# Mutating a minibinder against an ABM domain-containing protein

The target was an ABM domain-containing protein from Ustilaginaceae.

Target sequence: MINLVYTLGIQAKRAAEADKIIEMLKRVAARANSDEEPDCHGYIPGRSRDDPNTTIVFEQYDNKGSDVATQKHRAGEDFQALMAQAKGLTTSIDMKFFDHV

Starting binder sequence: ETALNAFLNAGPQTAKELAKFIEEVIKKVEKDPKSVGPSSFLLVDMIAIEIKKLAKDPSVDPKDVKKNKKLLKKLAKLVKKASQ

Backbone model:
Amino acid sequence: MINLVYTLGIQAKRAAEADKIIEMLKRVAARANSDEEPDCHGYIPGRSRDDPNTTIVFEQYDNKGSDVATQKHRAGEDFQALMAQAKGLTTSIDMKFFDHV
Amino acid sequence: ETALNAFLNAGPQTAKELAKFIEEVIKKVEKDPKSVGPSSFLLVDMIAIEIKKLAKDPSVDPKDVKKNKKLLKKLAKLVKKASQ
């Protein structure tokens, strides 16, 4: 089964908003890397050393179709909370899909 | 420049502005279904969250909430179809 690999790039409004995003991402990642999300094989958030407003998440899922692969992840309480606050915290969110090589 | 980033930056402030925004996104997806990408699923989710906020706001006309729900259903269907 070919895994989906993708990146979630988040540009915060300011460094303080990035701090809040990171705190939420720690909880999102804890669930994604747990048995609660068996389709997720890696969820690795990182903060840019050059721009503290920039975070990226490297993500890997079973390839069951783009919507199906992330459906359980996107339904998570902490992920939903992050999405609900995105307008207040972020200036951009970028997602790119890759095939595993 | 994605519709998701347009929503985040110049996002609609009222139920009527949200309906107009959803209508414009529907038109763009109908014109160019190949433009549907990973961010389209997040946009649908974020609009759904915004509609829930509007539904709880007593100052918002329930008819406007109903219109937004219908528009979001249409958009979600188009995004799902275009992603197949």
């Amino acid at each position: 089964m070919i895994n989906l690999v993708y990146t979630l790039g988040i540009q915060a409004k300011r460094a303080a908003e990035a701090d809040k995003i990171i705190e939420m991402l720690k909880r999102v990642a804890a669930r994604a890397n747990s048995d609660e999300e068996p389709d997720c094989h890696g969820y690795i958030p990182g903060r840019s050393r050059d721009d503290p407003n920039t975070t990226i998440v490297f993500e890997q899922y079973d390839n069951k179709g783009s919507d199906v692969a992330t459906q359980k992840h996107r339904a998570g309480e902490d992920f939903q909370a992050l999405m609900a606050q995105a307008k207040g915290l972020t200036t951009s969110i970028d997602m790119k899909f890759f095939d595993h090589v | 420049e994605t519709a998701l980033n347009a929503f985040l930056n110049a996002g609609p402030q009222t139920a009527k502005e949200l309906a107009k925004f959803i209508e414009e996104v529907i038109k763009k997806v109908e014109k160019d279904p190949k433009s549907v990408g990973p961010s389209s699923f997040l946009l649908v989710d974020m609009i759904a969250i915004e509609i829930k906020k509007l539904a709880k706001d007593p100052s918002v006309d329930p008819k406007d909430v109903k219109k937004n729900k219908k528009l979001l259903k249409k958009l979600a269907k188009l995004v799902k179809k275009a992603s197949q």

All structures and binding effects described here were computed, not measured.

## The binder's first and third helices

The first variant changed binder phenylalanine 7 to leucine, leucine 8 to valine and glutamate 50 to tyrosine. These mutations left a far weaker predicted binder. Phe7 had rested against target Lys87, and binder Leu8 against target Ala86, Lys87, Ser92 and Ile93, while Glu50 only grazed that lysine. The variant could not be placed reliably on the target, and no single mutation could be blamed.

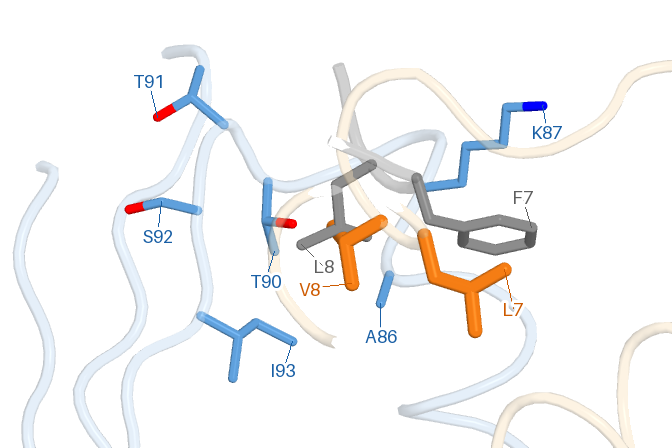
Leucine 8 to valine and phenylalanine 7 to leucine (old side chains gray, new orange), with target Ala86, Lys87 and Thr90 through Ile93 in blue. Each close-up shows one of several predicted models, with close polar atoms joined by dashes; the discussion ignores those that don't recur across predictions.

When phenylalanine 41 was changed to isoleucine, predicted binding went up. The ring, on the third helix, had touched target Asp67; isoleucine kept that contact and added target Arg74 and Phe97, suggesting that the smaller, branched side chain fitted better. Binder Ser39 also gained a hydrogen bond to the backbone of target Met95. This variant became the parent sequence, the base for further mutations until another improved on it.

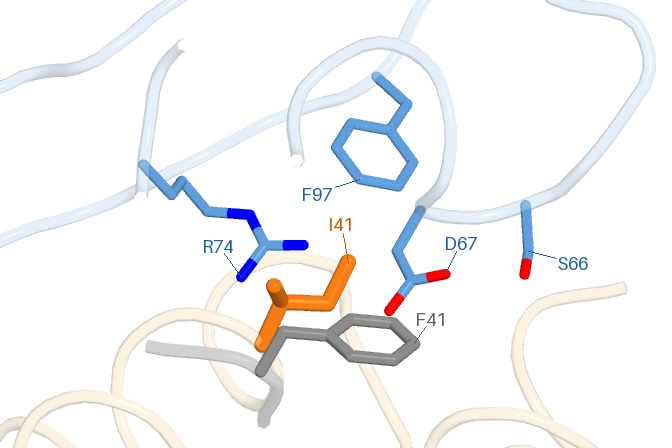
Phenylalanine 41 to isoleucine, with target Ser66, Asp67, Arg74 and Phe97.

As a result of changing isoleucine 49 to phenylalanine and lysine 80 to histidine, predicted affinity decreased. Position 49 exchanged target Met83 for Gln80, and the Ser39 bond disappeared. A new hydrogen bond from the fourth helix's His80 to target Asp67 apparently did not compensate.

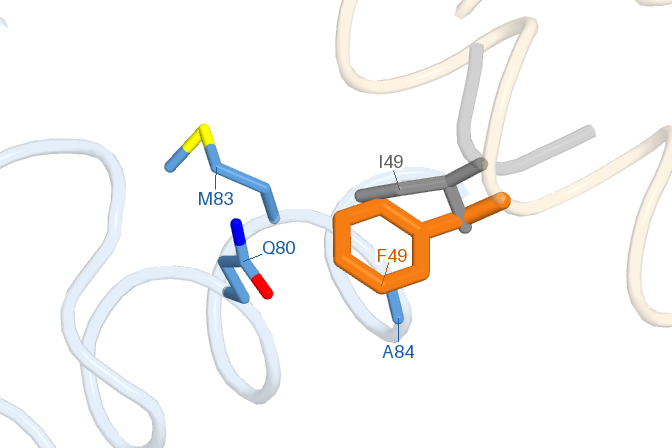
Isoleucine 49 to phenylalanine, with target Gln80, Met83 and Ala84.

The effect of phenylalanine 7 to serine on modelled binding was strongly negative. No dependable complex emerged, suggesting that small, polar serine could not replace a ring lying against target Lys87.

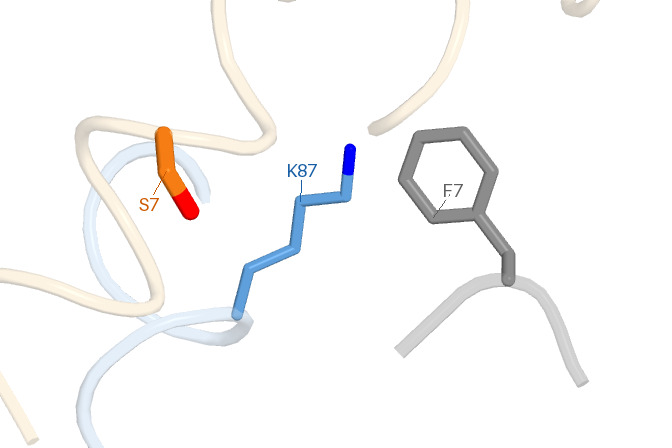
Phenylalanine 7 to serine, overlaid on the parent's pose, with target Lys87.

## Around the target's strand

Changing asparagine 9 to glutamine left an about equally good predicted binder. The longer amide kept the first helix's hydrogen bond to the backbone of target Thr91 but no longer nestled against that residue. Binder Glu50 gained a salt bridge to target Lys87, while Ser39 lost its bond.

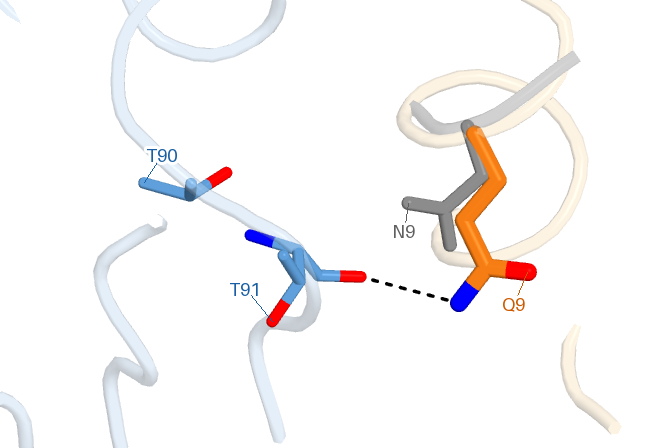
Asparagine 9 to glutamine, with target Thr90 and Thr91.

When leucine 8 to isoleucine, asparagine 9 to glutamine and proline 38 to lysine were applied together, predicted binding stayed flat. Ile8 traded target Ala86 and Lys87 for Thr91, and Lys38, on the third helix, kept target Phe97 but lost Met95. Binder Gln9 held its hydrogen bond, and Glu50 again paired with target Lys87, perhaps offsetting the losses.

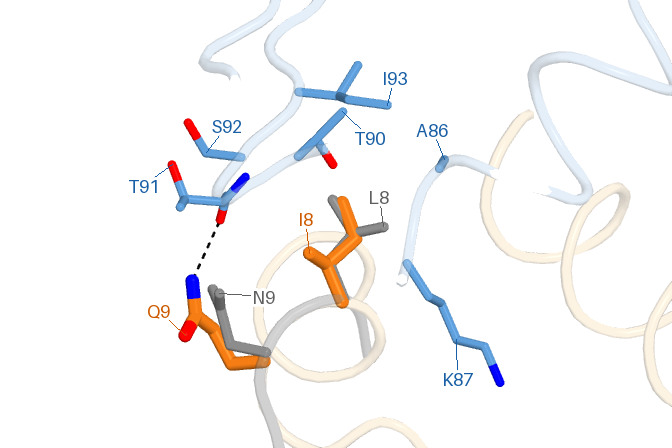
Leucine 8 to isoleucine and asparagine 9 to glutamine, with target Lys87 and Thr90 through Ile93.

After the mutations leucine 8 to isoleucine and isoleucine 41 to lysine, computed affinity held. Ile8 shifted as before, and Lys41 formed a salt bridge with target Asp67 but lost Phe97. The charge pair may have balanced that loss and the hydrogen bonds given up by binder Pro12 and Ser39.

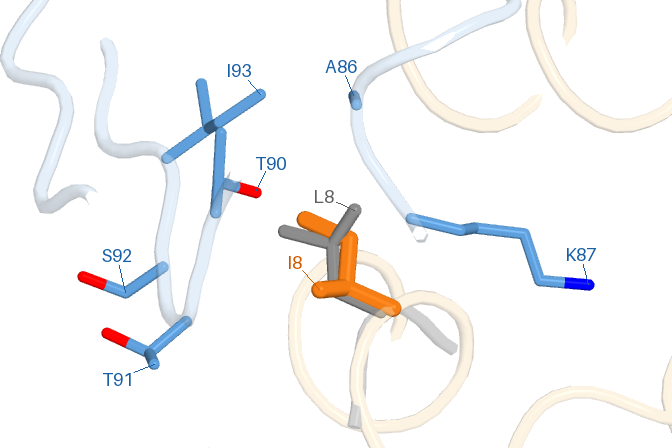
Leucine 8 to isoleucine, with target Ala86, Lys87 and Thr90 through Ile93.

The effect of serine 40 to phenylalanine on predicted binding was neutral. Neither side chain at this third-helix position touched the target consistently. The neighbouring Ser39 bond vanished again, apparently at little cost.

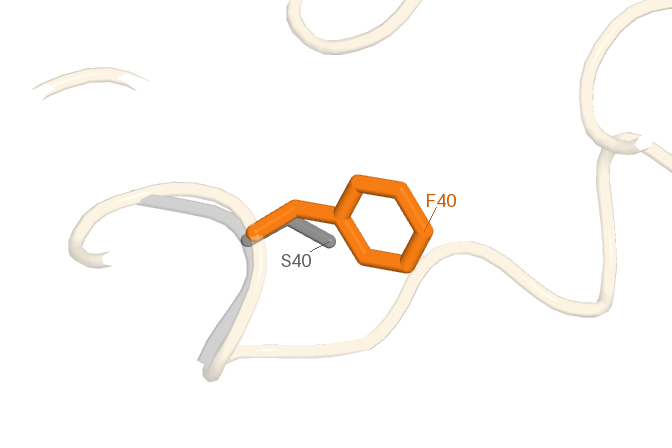
Serine 40 to phenylalanine, with no target residue near enough to draw.

Combining leucine 8 to isoleucine, alanine 15 to proline and serine 40 to phenylalanine left a stronger predicted binder. The contacts did not explain why: Ile8 touched only target Thr91 and Ile93, and neither Pro15 nor Phe40 engaged the target steadily. Proline may have stabilized the start of the second helix, but it was never tested alone. All three mutations entered the parent sequence.

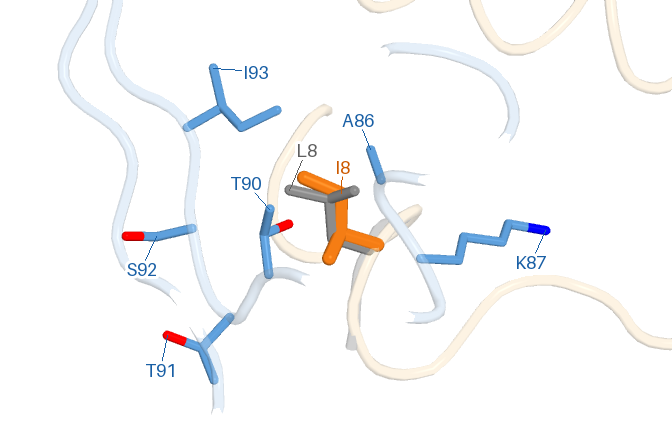
Leucine 8 to isoleucine, beside target Ala86, Lys87 and Thr90 through Ile93.

## Along the target's helices

When leucine 4 to methionine, leucine 42 to phenylalanine and aspartate 45 to alanine were applied, predicted binding fell sharply. Met4 still touched target Ile93, but Ala45, on the third helix, could not keep the salt bridge to target Arg74. The bulkier Phe42 reached target Leu8, Met83 and Ile93 and possibly displaced its neighbours, since binder Ile41 and Met46 both lost contacts.

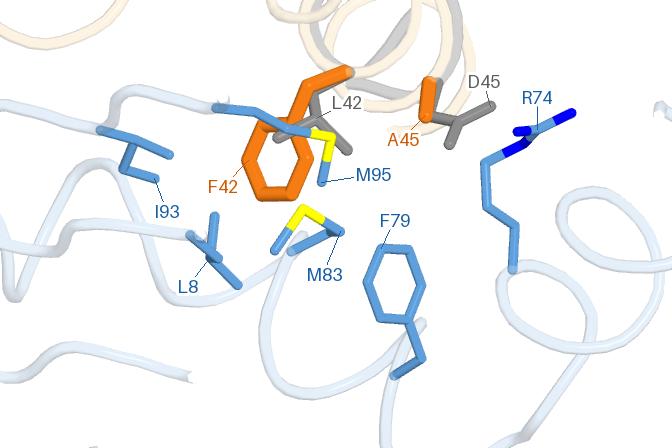
Leucine 42 to phenylalanine and aspartate 45 to alanine, with target Arg74, Phe79, Met83 and Met95.

As a result of changing glutamine 13 to leucine and lysine 53 to glutamate, predicted affinity increased. Leu13, in a loop, only brushed target Lys87, and Glu53, on the third helix, made no lasting contact. However, the backbones of binder Phe7 and Gly11 gained hydrogen bonds to that lysine, so the benefit may have been indirect, through a better-seated loop or a more favorable local charge. Both mutations joined the parent sequence.

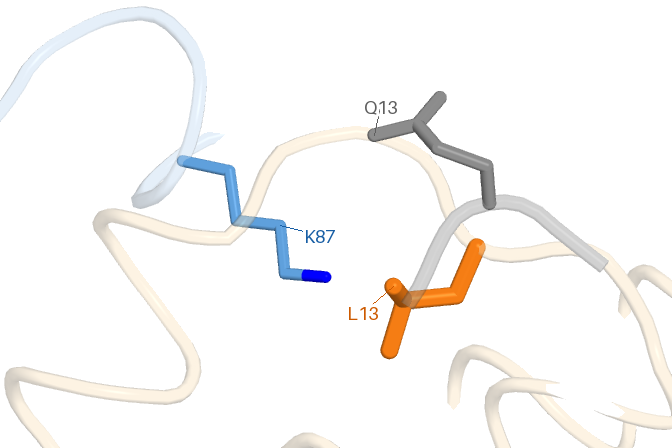
Glutamine 13 to leucine, with target Lys87.

The effect of aspartate 45 to threonine together with glutamate 50 to lysine on modelled binding was strongly negative. The salt bridges to target Arg74 and Lys87 both disappeared, and binder Ile41 and Leu42 lost contacts, although Thr45 touched target Met83. Lys50 may also have repelled the target's lysine.

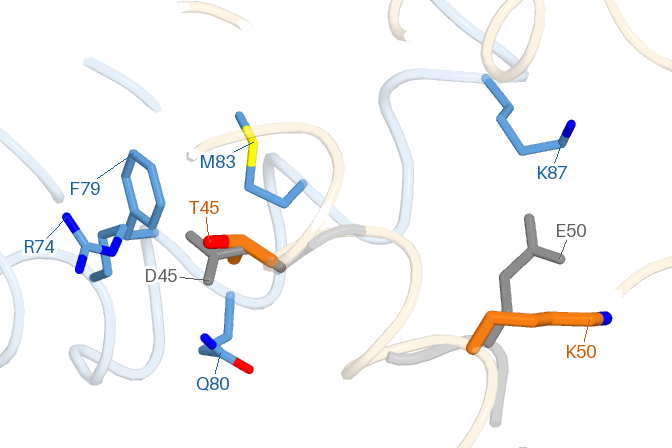
Aspartate 45 to threonine and glutamate 50 to lysine, with target Arg74, Met83 and Lys87.

Changing aspartate 45 to methionine left a roughly equivalent predicted binder. The salt bridge was lost, but the long, flexible side chain lay against target Arg74, Phe79, Gln80 and Met83. Broad nonpolar contact apparently substituted for the charge pair, which the shorter alanine and threonine probably could not do.

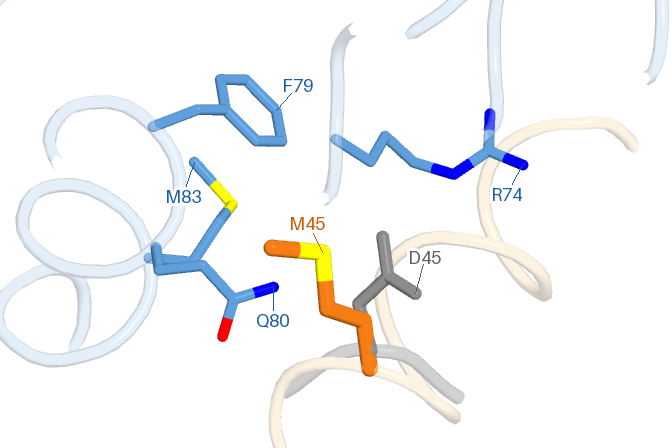
Aspartate 45 to methionine, with target Arg74, Phe79, Gln80 and Met83.

## The surface around target Ile93

When isoleucine 8 was changed to glutamate, predicted binding dropped steeply. Glu8 hydrogen-bonded to target Thr90 and the Ile93 backbone, but binder Phe7 and Asn9 lost their own hydrogen bonds. Burying a charge where a hydrophobic side chain had sat probably cost more than the new bonds returned.

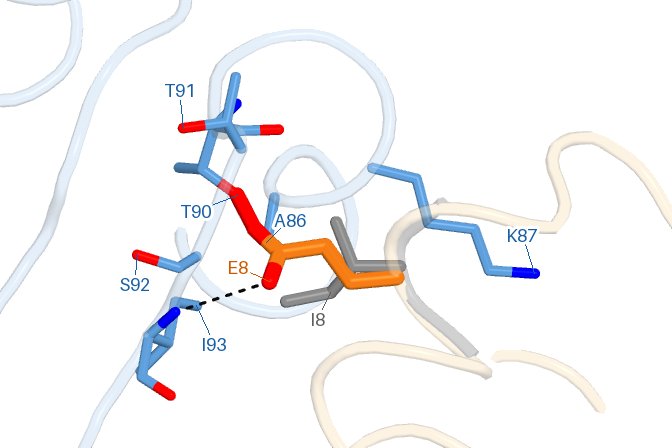
Isoleucine 8 to glutamate, with target Lys87 and Thr90 through Ile93.

As a result of changing asparagine 5 to histidine, computed affinity decreased. This first-helix position still touched target Ser92 but lost its hydrogen bond to the Ile93 backbone, presumably because the ring could not reproduce the amide's geometry.

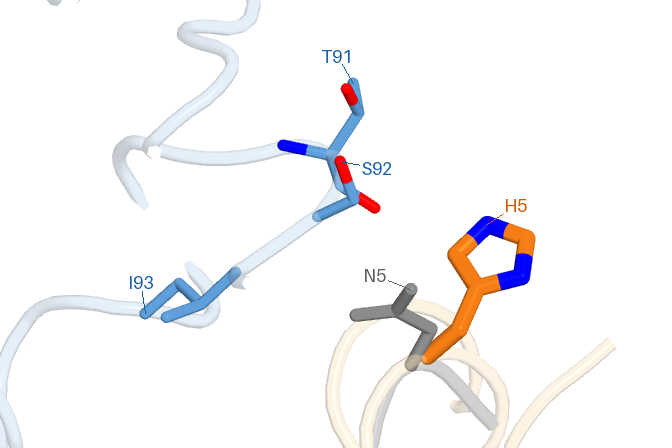
Asparagine 5 to histidine, with target Thr91, Ser92 and Ile93.

The effect of leucine 42 to phenylalanine alone on predicted binding was negative. The ring kept target Phe79 and Met95 and added target Leu8, Met83 and Ile93. Yet binder Ile41 lost target Ser66 and Asp67, and binder Phe7 lost its backbone hydrogen bond, suggesting that the extra bulk loosened the surrounding interface.

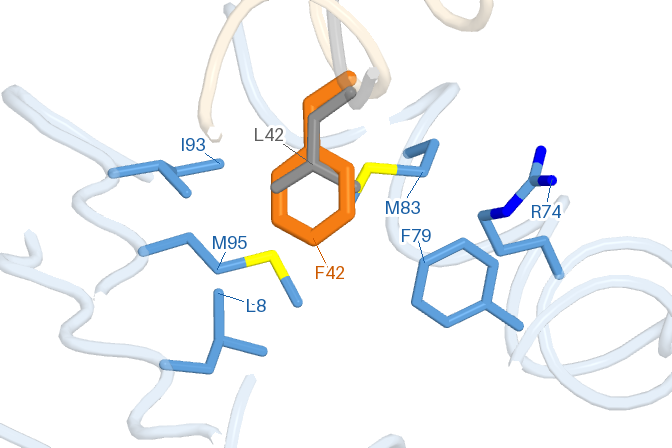
Leucine 42 to phenylalanine, with target Leu8, Phe79, Met83, Ile93 and Met95.

## The whole interface

The best design carried leucine 8 to isoleucine, glutamine 13 to leucine, alanine 15 to proline, serine 40 to phenylalanine, phenylalanine 41 to isoleucine and lysine 53 to glutamate. It was predicted to bind far better than the starting design, with a confidently modelled interface.

Final binder sequence: ETALNAFINAGPLTPKELAKFIEEVIKKVEKDPKSVGPSFILLVDMIAIEIKELAKDPSVDPKDVKKNKKLLKKLAKLVKKASQ

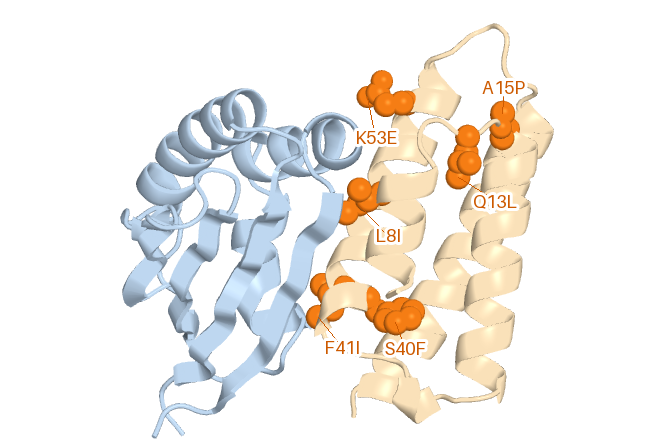
The final complex, with the target pale blue, the binder pale orange and the mutated side chains as orange spheres.

On the binder's first helix, the predictions favored an aromatic Phe7 against target Lys87, isoleucine or leucine at position 8, and amides at positions 5 and 9 to bond with the backbone of the target's strand. On the third helix, they favored medium-sized hydrophobic side chains at positions 41, 42, 46 and 49, though lysine was tolerated at 41. Acidic residues at 45 and 50 suited target Arg74 and Lys87, with methionine an alternative at 45. The changes to avoid, by these predictions, were a small polar residue at 7, a negative charge at 8, histidine at 5, an aromatic ring at 42 and possibly at 49, and the loss of both salt bridges together.